# Mutating a nanobody against a Poribacteria arsenate reductase

The target was arsenate reductase (glutaredoxin) from a Poribacteria bacterium.

Target sequence: MAKDWTLYHNPGCSKSRAAMAYLTDEGIDVDVVEYLDAPPTEGDIRNLLGKLGLAVRDIIRDGEDEYDEAGLGDETLSDGALIAAIVKQPILLQRPIIVRGDSAVIGRPTETIDDLR

Starting nanobody (numbered sequentially, not by an antibody scheme): QVQLVESGGGLVQAGGSLRLSCAASGRPISDFSIGWFRQAPGKEREFVAAISHLRDRTYYADSVKGRFTISRDNAKNTVYLQMNSLKPEDTAVYYCAAHWALGPKVLRGENYKYWGQGTQVTVSS

Co-folded model of the target and the binder:
């Protein structure tokens, strides 16, 4: 059976590990997506944005080298171009993202997960 | 979890300026989106300005755009609201509030969990 909770996870990220620990400590059974190894599609990203209630620039990590290399600072870029950039370079995706049903949060700080309970 | 203290309010002549401070303790201010709200006597609390924590996006009510500027100094654990060209209509108690709201949620007070006690701003004509 599909689990009610999904975690978009980067094990190398302390906040992502904190989200995993939070969910485990609360006894929440979670589907883990290691998105650097299994990159989200454009459809997956659009679906996440809908659940988050956010614009695509709200979920892009602008401190990554890949951000500058792809020229993402250009504010005239379309949402489609930005989504495609995340698909091409998944490190650009803000993490962790925690999904429950039709809602999602960015787990920064980790207590944000409480909004899904 | 986090305590917020506003300061910098006072009495000022129309056309003048004030800088409000929202100092956080207990948690880094960088964990939070910070919103400024104000309430004049007999009116509902209204949104003034916000700064999001992940990208430092800034948001302003139409009534203050071009006159007010919100900024964050993580080293001082403080958010500032620079208020220029003040009008008597800006007279209110100003509150800072903190949570992890993002996007359009930053505009609504019910999305904020932590609130300061408020600082009075009075603009004389």
């Amino acid at each position: 059976m599909a689990k009610d909770w999904t975690l978009y996870h980067n094990p190398g990220c302390s906040k992502s590990r904190a989200a995993m620990a939070y969910l485990t400590d609360e006894g929440i059974d979670v589907d883990v997506v290691e998105y650097l190894d299994a990159p989200p599609t454009e459809g997956d990203i659009r679906n996440l944005l809908g659940k988050l209630g956010l614009a695509v620039r709200d979920i892009i990590r602008d401190g990554e080298d890949e951000y500058d290399e792809a020229g993402l600072g250009d504010e005239t870029l379309s949402d489609g171009a930005l989504i495609a950039a995340i698909v091409k370079q998944p490190i650009l995706l803000q993490r962790p993202i925690i999904v429950r049903g039709d809602s999602a949060v960015i787990g920064r700080p980790t207590e944000t997960i409480d909004d899904l309970r | 979890q986090v305590q917020l203290v506003e300061s910098g309010g006072g009495l000022v002549q129309a056309g003048g300026s004030l800088r409000l401070s929202c100092a956080a303790s207990g948690r880094p201010i960088s964990d939070f989106s910070i919103g400024w709200f104000r309430q004049a006597p007999g009116k509902e609390r209204e949104f003034v300005a916000a700064i999001s924590h992940l990208r430092d996006r800034t948001y302003y009510a139409d009534s203050v755009k071009g006159r007010f500027t919100i900024s964050r100094d993580n080293a001082k654990n403080t958010v500032y609201l620079q208020m220029n060209s003040l009008k008597p209509e800006d007279t209110a108690v100003y509150y800072c509030a903190a949570h992890w709201a993002l996007g359009p949620k930053v505009l609504r007070g019910e999305n904020y969990k932590y609130w300061g006690q408020g600082t009075q701003v009075t603009v004389s004509s």

Every structure and every effect on binding described here was computed by a structure prediction model, not measured.

1. In the R55F/W100L/L102I variant, predicted recognition of the target was far poorer than in the parent sequence, the best design so far. Binder Arg55 had lain against target Arg57 and hydrogen-bonded to its backbone, Trp100 had covered target Pro109, Glu111 and Thr112, and Leu102 had rested on target Leu54. The variant could not be placed reliably, so the loss could not be traced to one mutation.

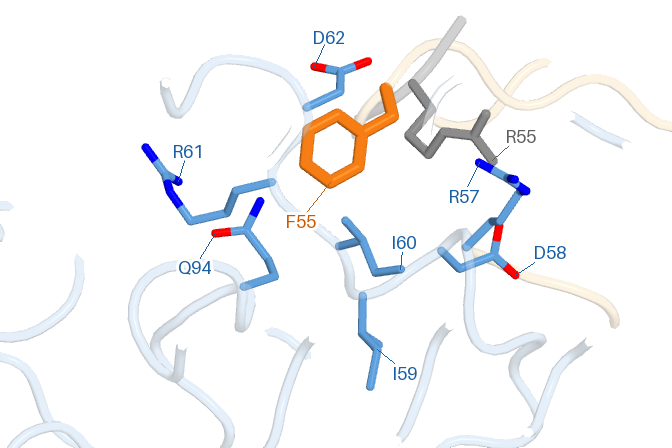
R55F near target Arg57, Asp58 and Asp62, with the old side chain in gray, the new one in orange and target residues in blue. Throughout, dashed lines are the polar contacts of just the one model drawn; the description keeps to bonds found in a majority of the models.

2. With R27N/D31A/R57Q applied, binding was predicted to be reduced. Binder Arg27 and Arg57 had formed salt bridges with target Glu111 and Asp58, respectively, while Asp31 only grazed target Arg108 and Pro109. Neutral amides cannot replace those charge pairs, which may explain why no convincing complex emerged.

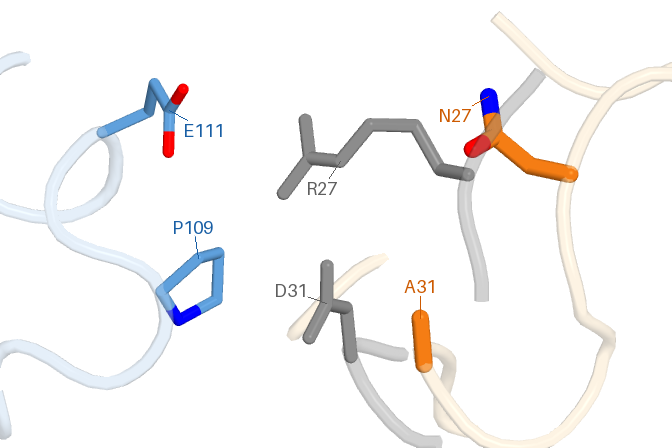
R27N and D31A beside target Pro109 and Glu111.

3. With R55Y/W100N in place, the modelled binder fell far short of the parent sequence. Its position on the target became uncertain. Tyrosine changed the side chain facing target Arg57, and small, polar asparagine probably could not cover target Pro109 and Thr112 as the broad ring of Trp100 had.

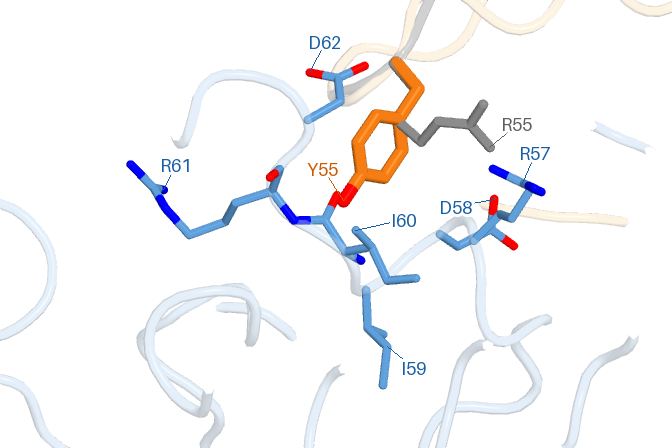
R55Y, laid onto the parent's pose, near target Arg57, Asp58 and Asp62.

4. The L54Q/L102P/P104Y variant was predicted to recognize the target far less well than the parent sequence. Binder Leu54 had nestled against target Ile106 and Arg108, Leu102 had met target Leu54, and Pro104 had brushed target Gly53. No dependable pose remained, perhaps because nonpolar contact was lost or because moving a proline reshaped CDR3.

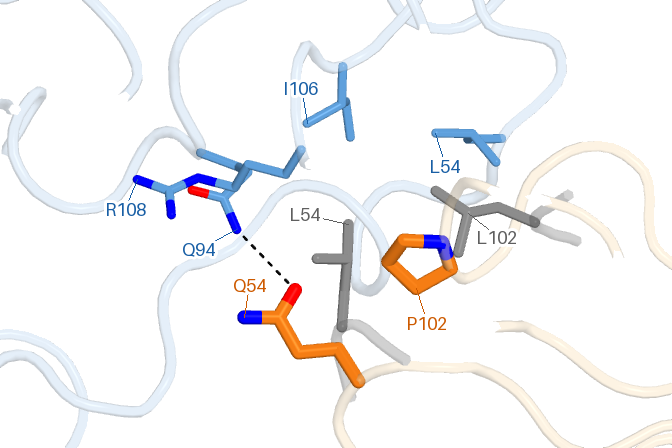
L54Q and L102P with target Leu54, Ile106 and Arg108.

5. With R55D/W100Y applied, computed binding dropped sharply. Aspartate might have complemented target Arg57, but it also brought a negative charge toward target Asp58. Tyrosine kept position 100 aromatic, though with a smaller ring system. Either could have contributed, and the model settled on no clear arrangement.

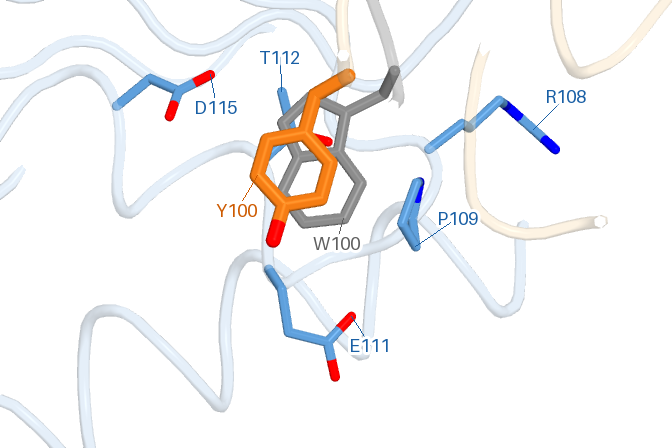
W100Y beside target Pro109, Glu111 and Thr112.

6. With S52T/R57K in place, the binder was predicted to outperform the parent sequence. In CDR2, Lys57 kept the salt bridge to target Asp58, and Thr52, like the serine before it, made no lasting contact. Binder Arg55 also paired with Asp58 and no longer held its charge close to target Arg57. That more comfortable arrangement of charges may explain the gain, and both mutations were carried forward.

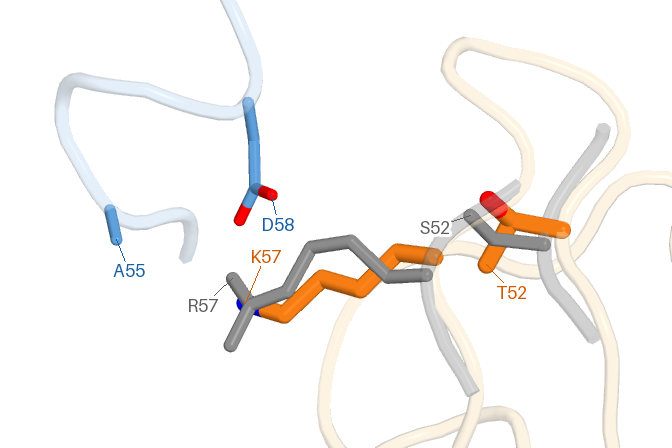
R57K and S52T near target Ala55 and Asp58.

7. In the D31F/P104T variant, predicted recognition was much poorer than in the new parent sequence. Binder Asp31 and Pro104 had only skimmed target Pro109 and Gly53, so lost contacts hardly explained why the pose became unreliable. A bulky phenylalanine or a loosened CDR3 might have been responsible.

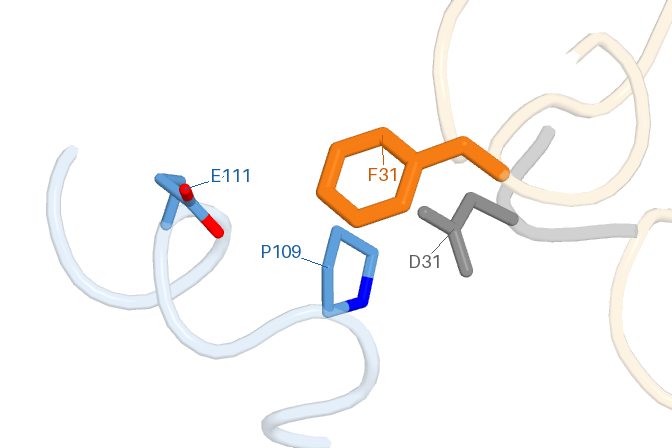
D31F next to target Pro109 and Glu111.

8. With L54Q/R55H/W100I applied, binding was expected to be greatly reduced. The mutations put a polar group against target Ile106, removed the arginine paired with target Asp58, and shrank the side chain covering target Pro109. With so much altered, no trustworthy pose was found and no single cause stood out.

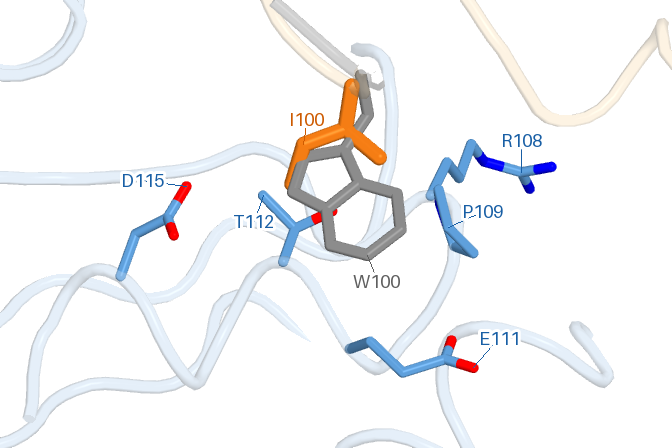
W100I, laid onto the parent's pose, near target Pro109, Glu111 and Thr112.

9. Carrying D31S/H53Y, the modelled binder underperformed the parent sequence by a wide margin. Binder His53 had hydrogen-bonded to the backbone of target Arg108, while Asp31 sat at the fringe of target Pro109. Tyrosine's longer, rigid side chain may have been unable to reproduce that bond, although the uncertain pose left this open.

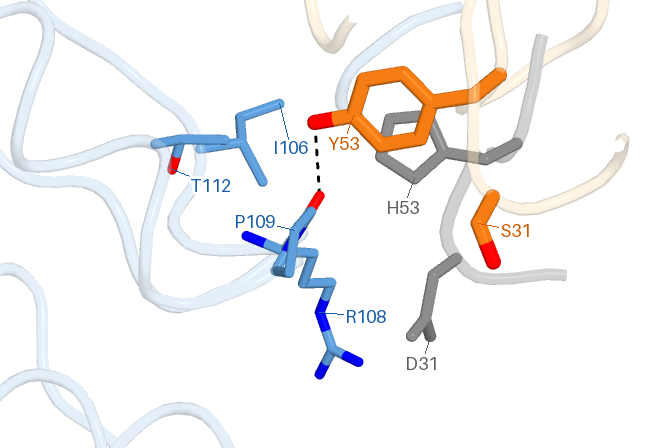
H53Y and D31S near target Ile106, Arg108 and Pro109.

10. For R27E/H53K/L102Y, predicted recognition was far below that of the parent sequence. Glu27 reversed the charge that had paired with target Glu111, plausibly turning attraction into repulsion. The histidine bonded to target Arg108 and the leucine on target Leu54 were replaced as well, and the model could not dock the result with any certainty.

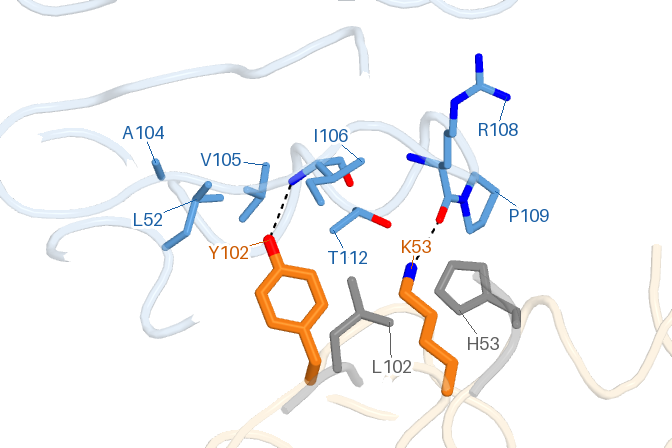
L102Y and H53K near target Leu52, Ile106 and Arg108.

11. With H53R applied, binding was predicted to be enhanced. Binder Arg53 kept the hydrogen bond to the backbone of target Arg108 and also reached that of Ile106. Arginine's long side chain ends in a fan of hydrogen-bond donors, which likely suited these backbone carbonyls. Binder Asp31 also settled onto target Pro109, and Arg55 onto target Asp58. The mutation joined the parent sequence.

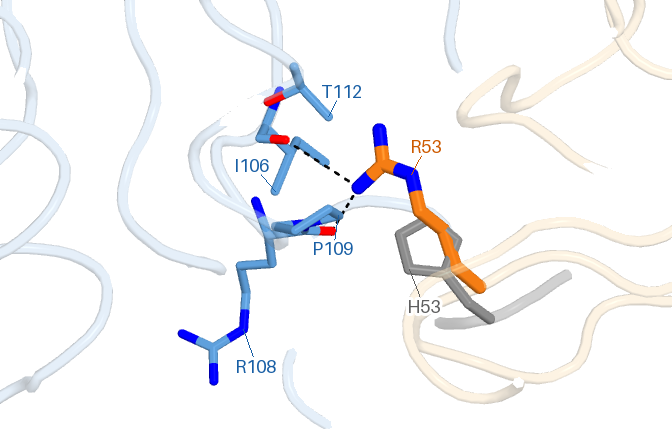
H53R beside target Ile106 and Arg108.

12. With L54Y in place, the binder was predicted to do far worse than the parent sequence. This mutation alone was enough to leave the complex without a credible pose. Leucine had fitted against target Ile106 and Arg108, and the site probably could not accommodate a large ring tipped with a hydroxyl.

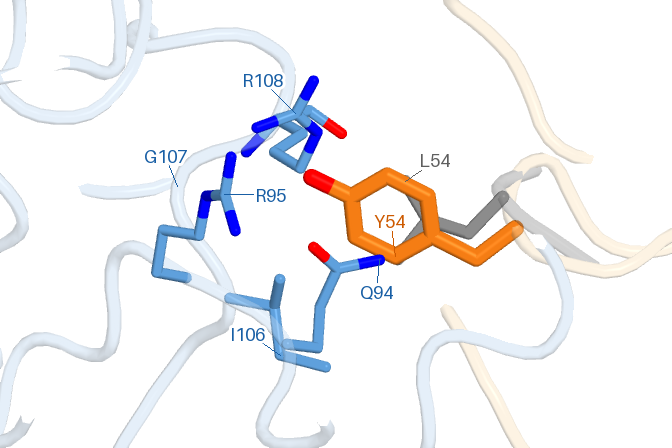
L54Y, laid onto the parent's pose, near target Gln94, Ile106 and Arg108.

13. In the R55T/K57R/H99G variant, computed recognition was poorer than in the parent sequence. Binder Thr55 only grazed target Arg57 and Asp58, giving up arginine's hydrogen bond, salt bridge and close packing. Binder Arg57 still paired with Asp58, but Gly99 lost histidine's faint touch on target Asp115, and Arg53 let go of the target Ile106 backbone. The sparser interface probably accounted for the decline.

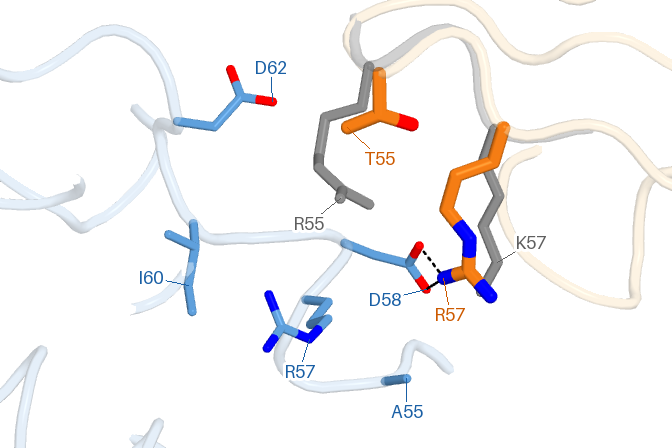
R55T and K57R near target Arg57 and Asp58.

14. With L54I/R55L/K105R applied, predicted binding was enhanced. Binder Ile54 preserved the contact with target Ile106 and Arg108, and position 105 still had no steady partner. Leu55 lay against target Asp58 without arginine's salt bridge or backbone hydrogen bond, so those were dispensable here. Removing a positive charge near target Arg57 while keeping some packing may have helped, but no mutation was isolated. All three were carried forward.

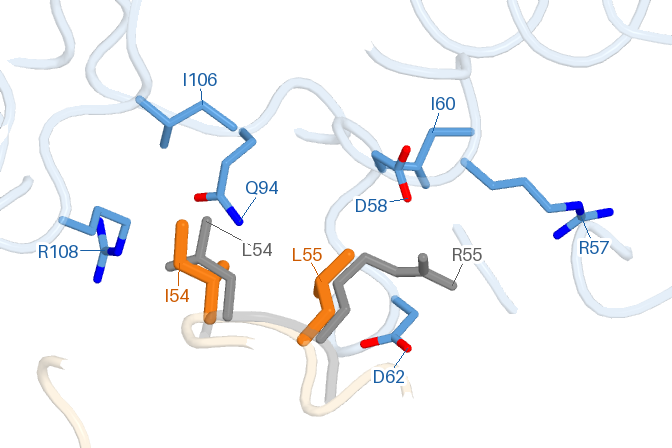
R55L and L54I with target Arg57, Asp58, Ile106 and Arg108.

15. With D31N/L55W in place, the modelled binder fell well behind the parent sequence, a large loss. Asn31 still rested on target Pro109, and Trp55 extended beyond target Asp58 to Gln94 and Ile106. The added contacts did not explain the result, though the ring may have crowded the site or the charge on Asp31 may have mattered.

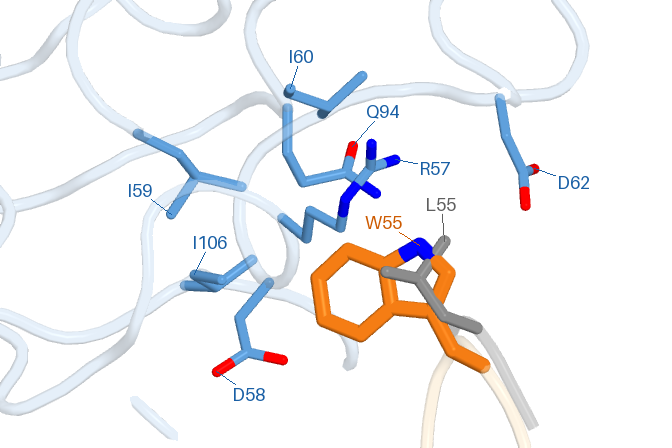
L55W near target Asp58, Gln94 and Ile106.

16. In the D31A variant, predicted recognition was poorer than in the parent sequence. Binder Asp31 had sat snugly against target Pro109, whereas alanine scarcely reached it. As the only mutation, it suggested that aspartate's reach, its charge or both were useful at this CDR1 position.

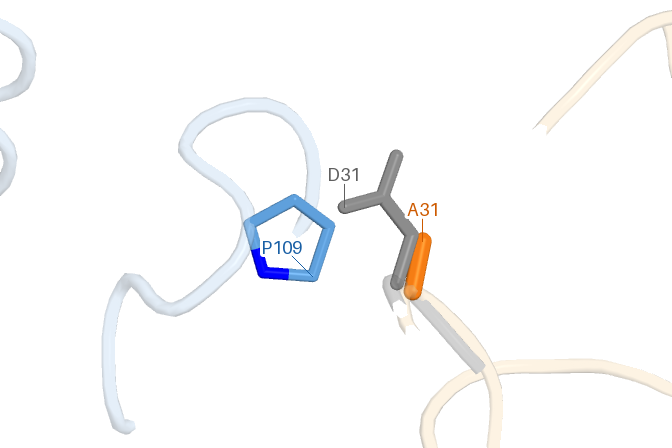
D31A beside target Pro109.

The best overall was design 14, which carried S52T/H53R/L54I/R55L/R57K/K105R. It was predicted to bind far better than the starting nanobody, with moderate confidence in the modelled interface.

Final sequence: QVQLVESGGGLVQAGGSLRLSCAASGRPISDFSIGWFRQAPGKEREFVAAITRILDKTYYADSVKGRFTISRDNAKNTVYLQMNSLKPEDTAVYYCAAHWALGPRVLRGENYKYWGQGTQVTVSS

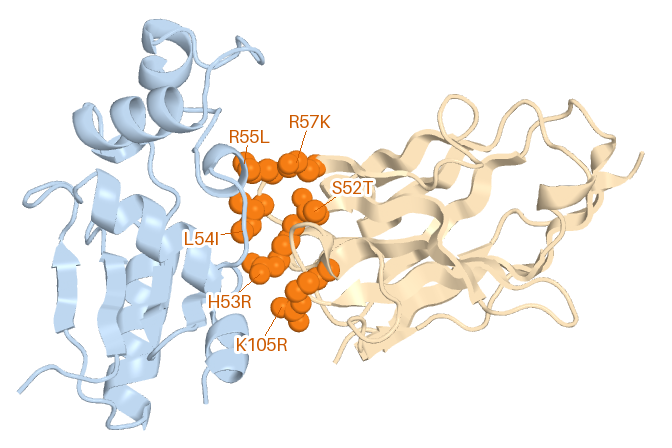
The final complex, with the target in pale blue, the binder in pale orange and side chains that differ from the start as orange spheres.

For this target, the predictions favored a binder anchored through CDR2: arginine at position 53 to hydrogen-bond with the backbone of target Ile106 and Arg108, a branched aliphatic residue at 54 against the same residues, and leucine at 55 and positively charged lysine at 57 against target Asp58. In CDR1, they favored Arg27 opposite target Glu111 and Asp31 on target Pro109. In CDR3, Trp100 covered target Pro109 and Thr112 and Leu102 met target Leu54, and no design that replaced either kept a reliable pose.

The clearest things to avoid were tyrosine at binder position 54 and alanine at 31, each tested alone. The predictions also disfavored aromatic residues at 55, smaller residues at 100 and loss of the positive charge at 27 or 57, although these were seen only alongside other mutations.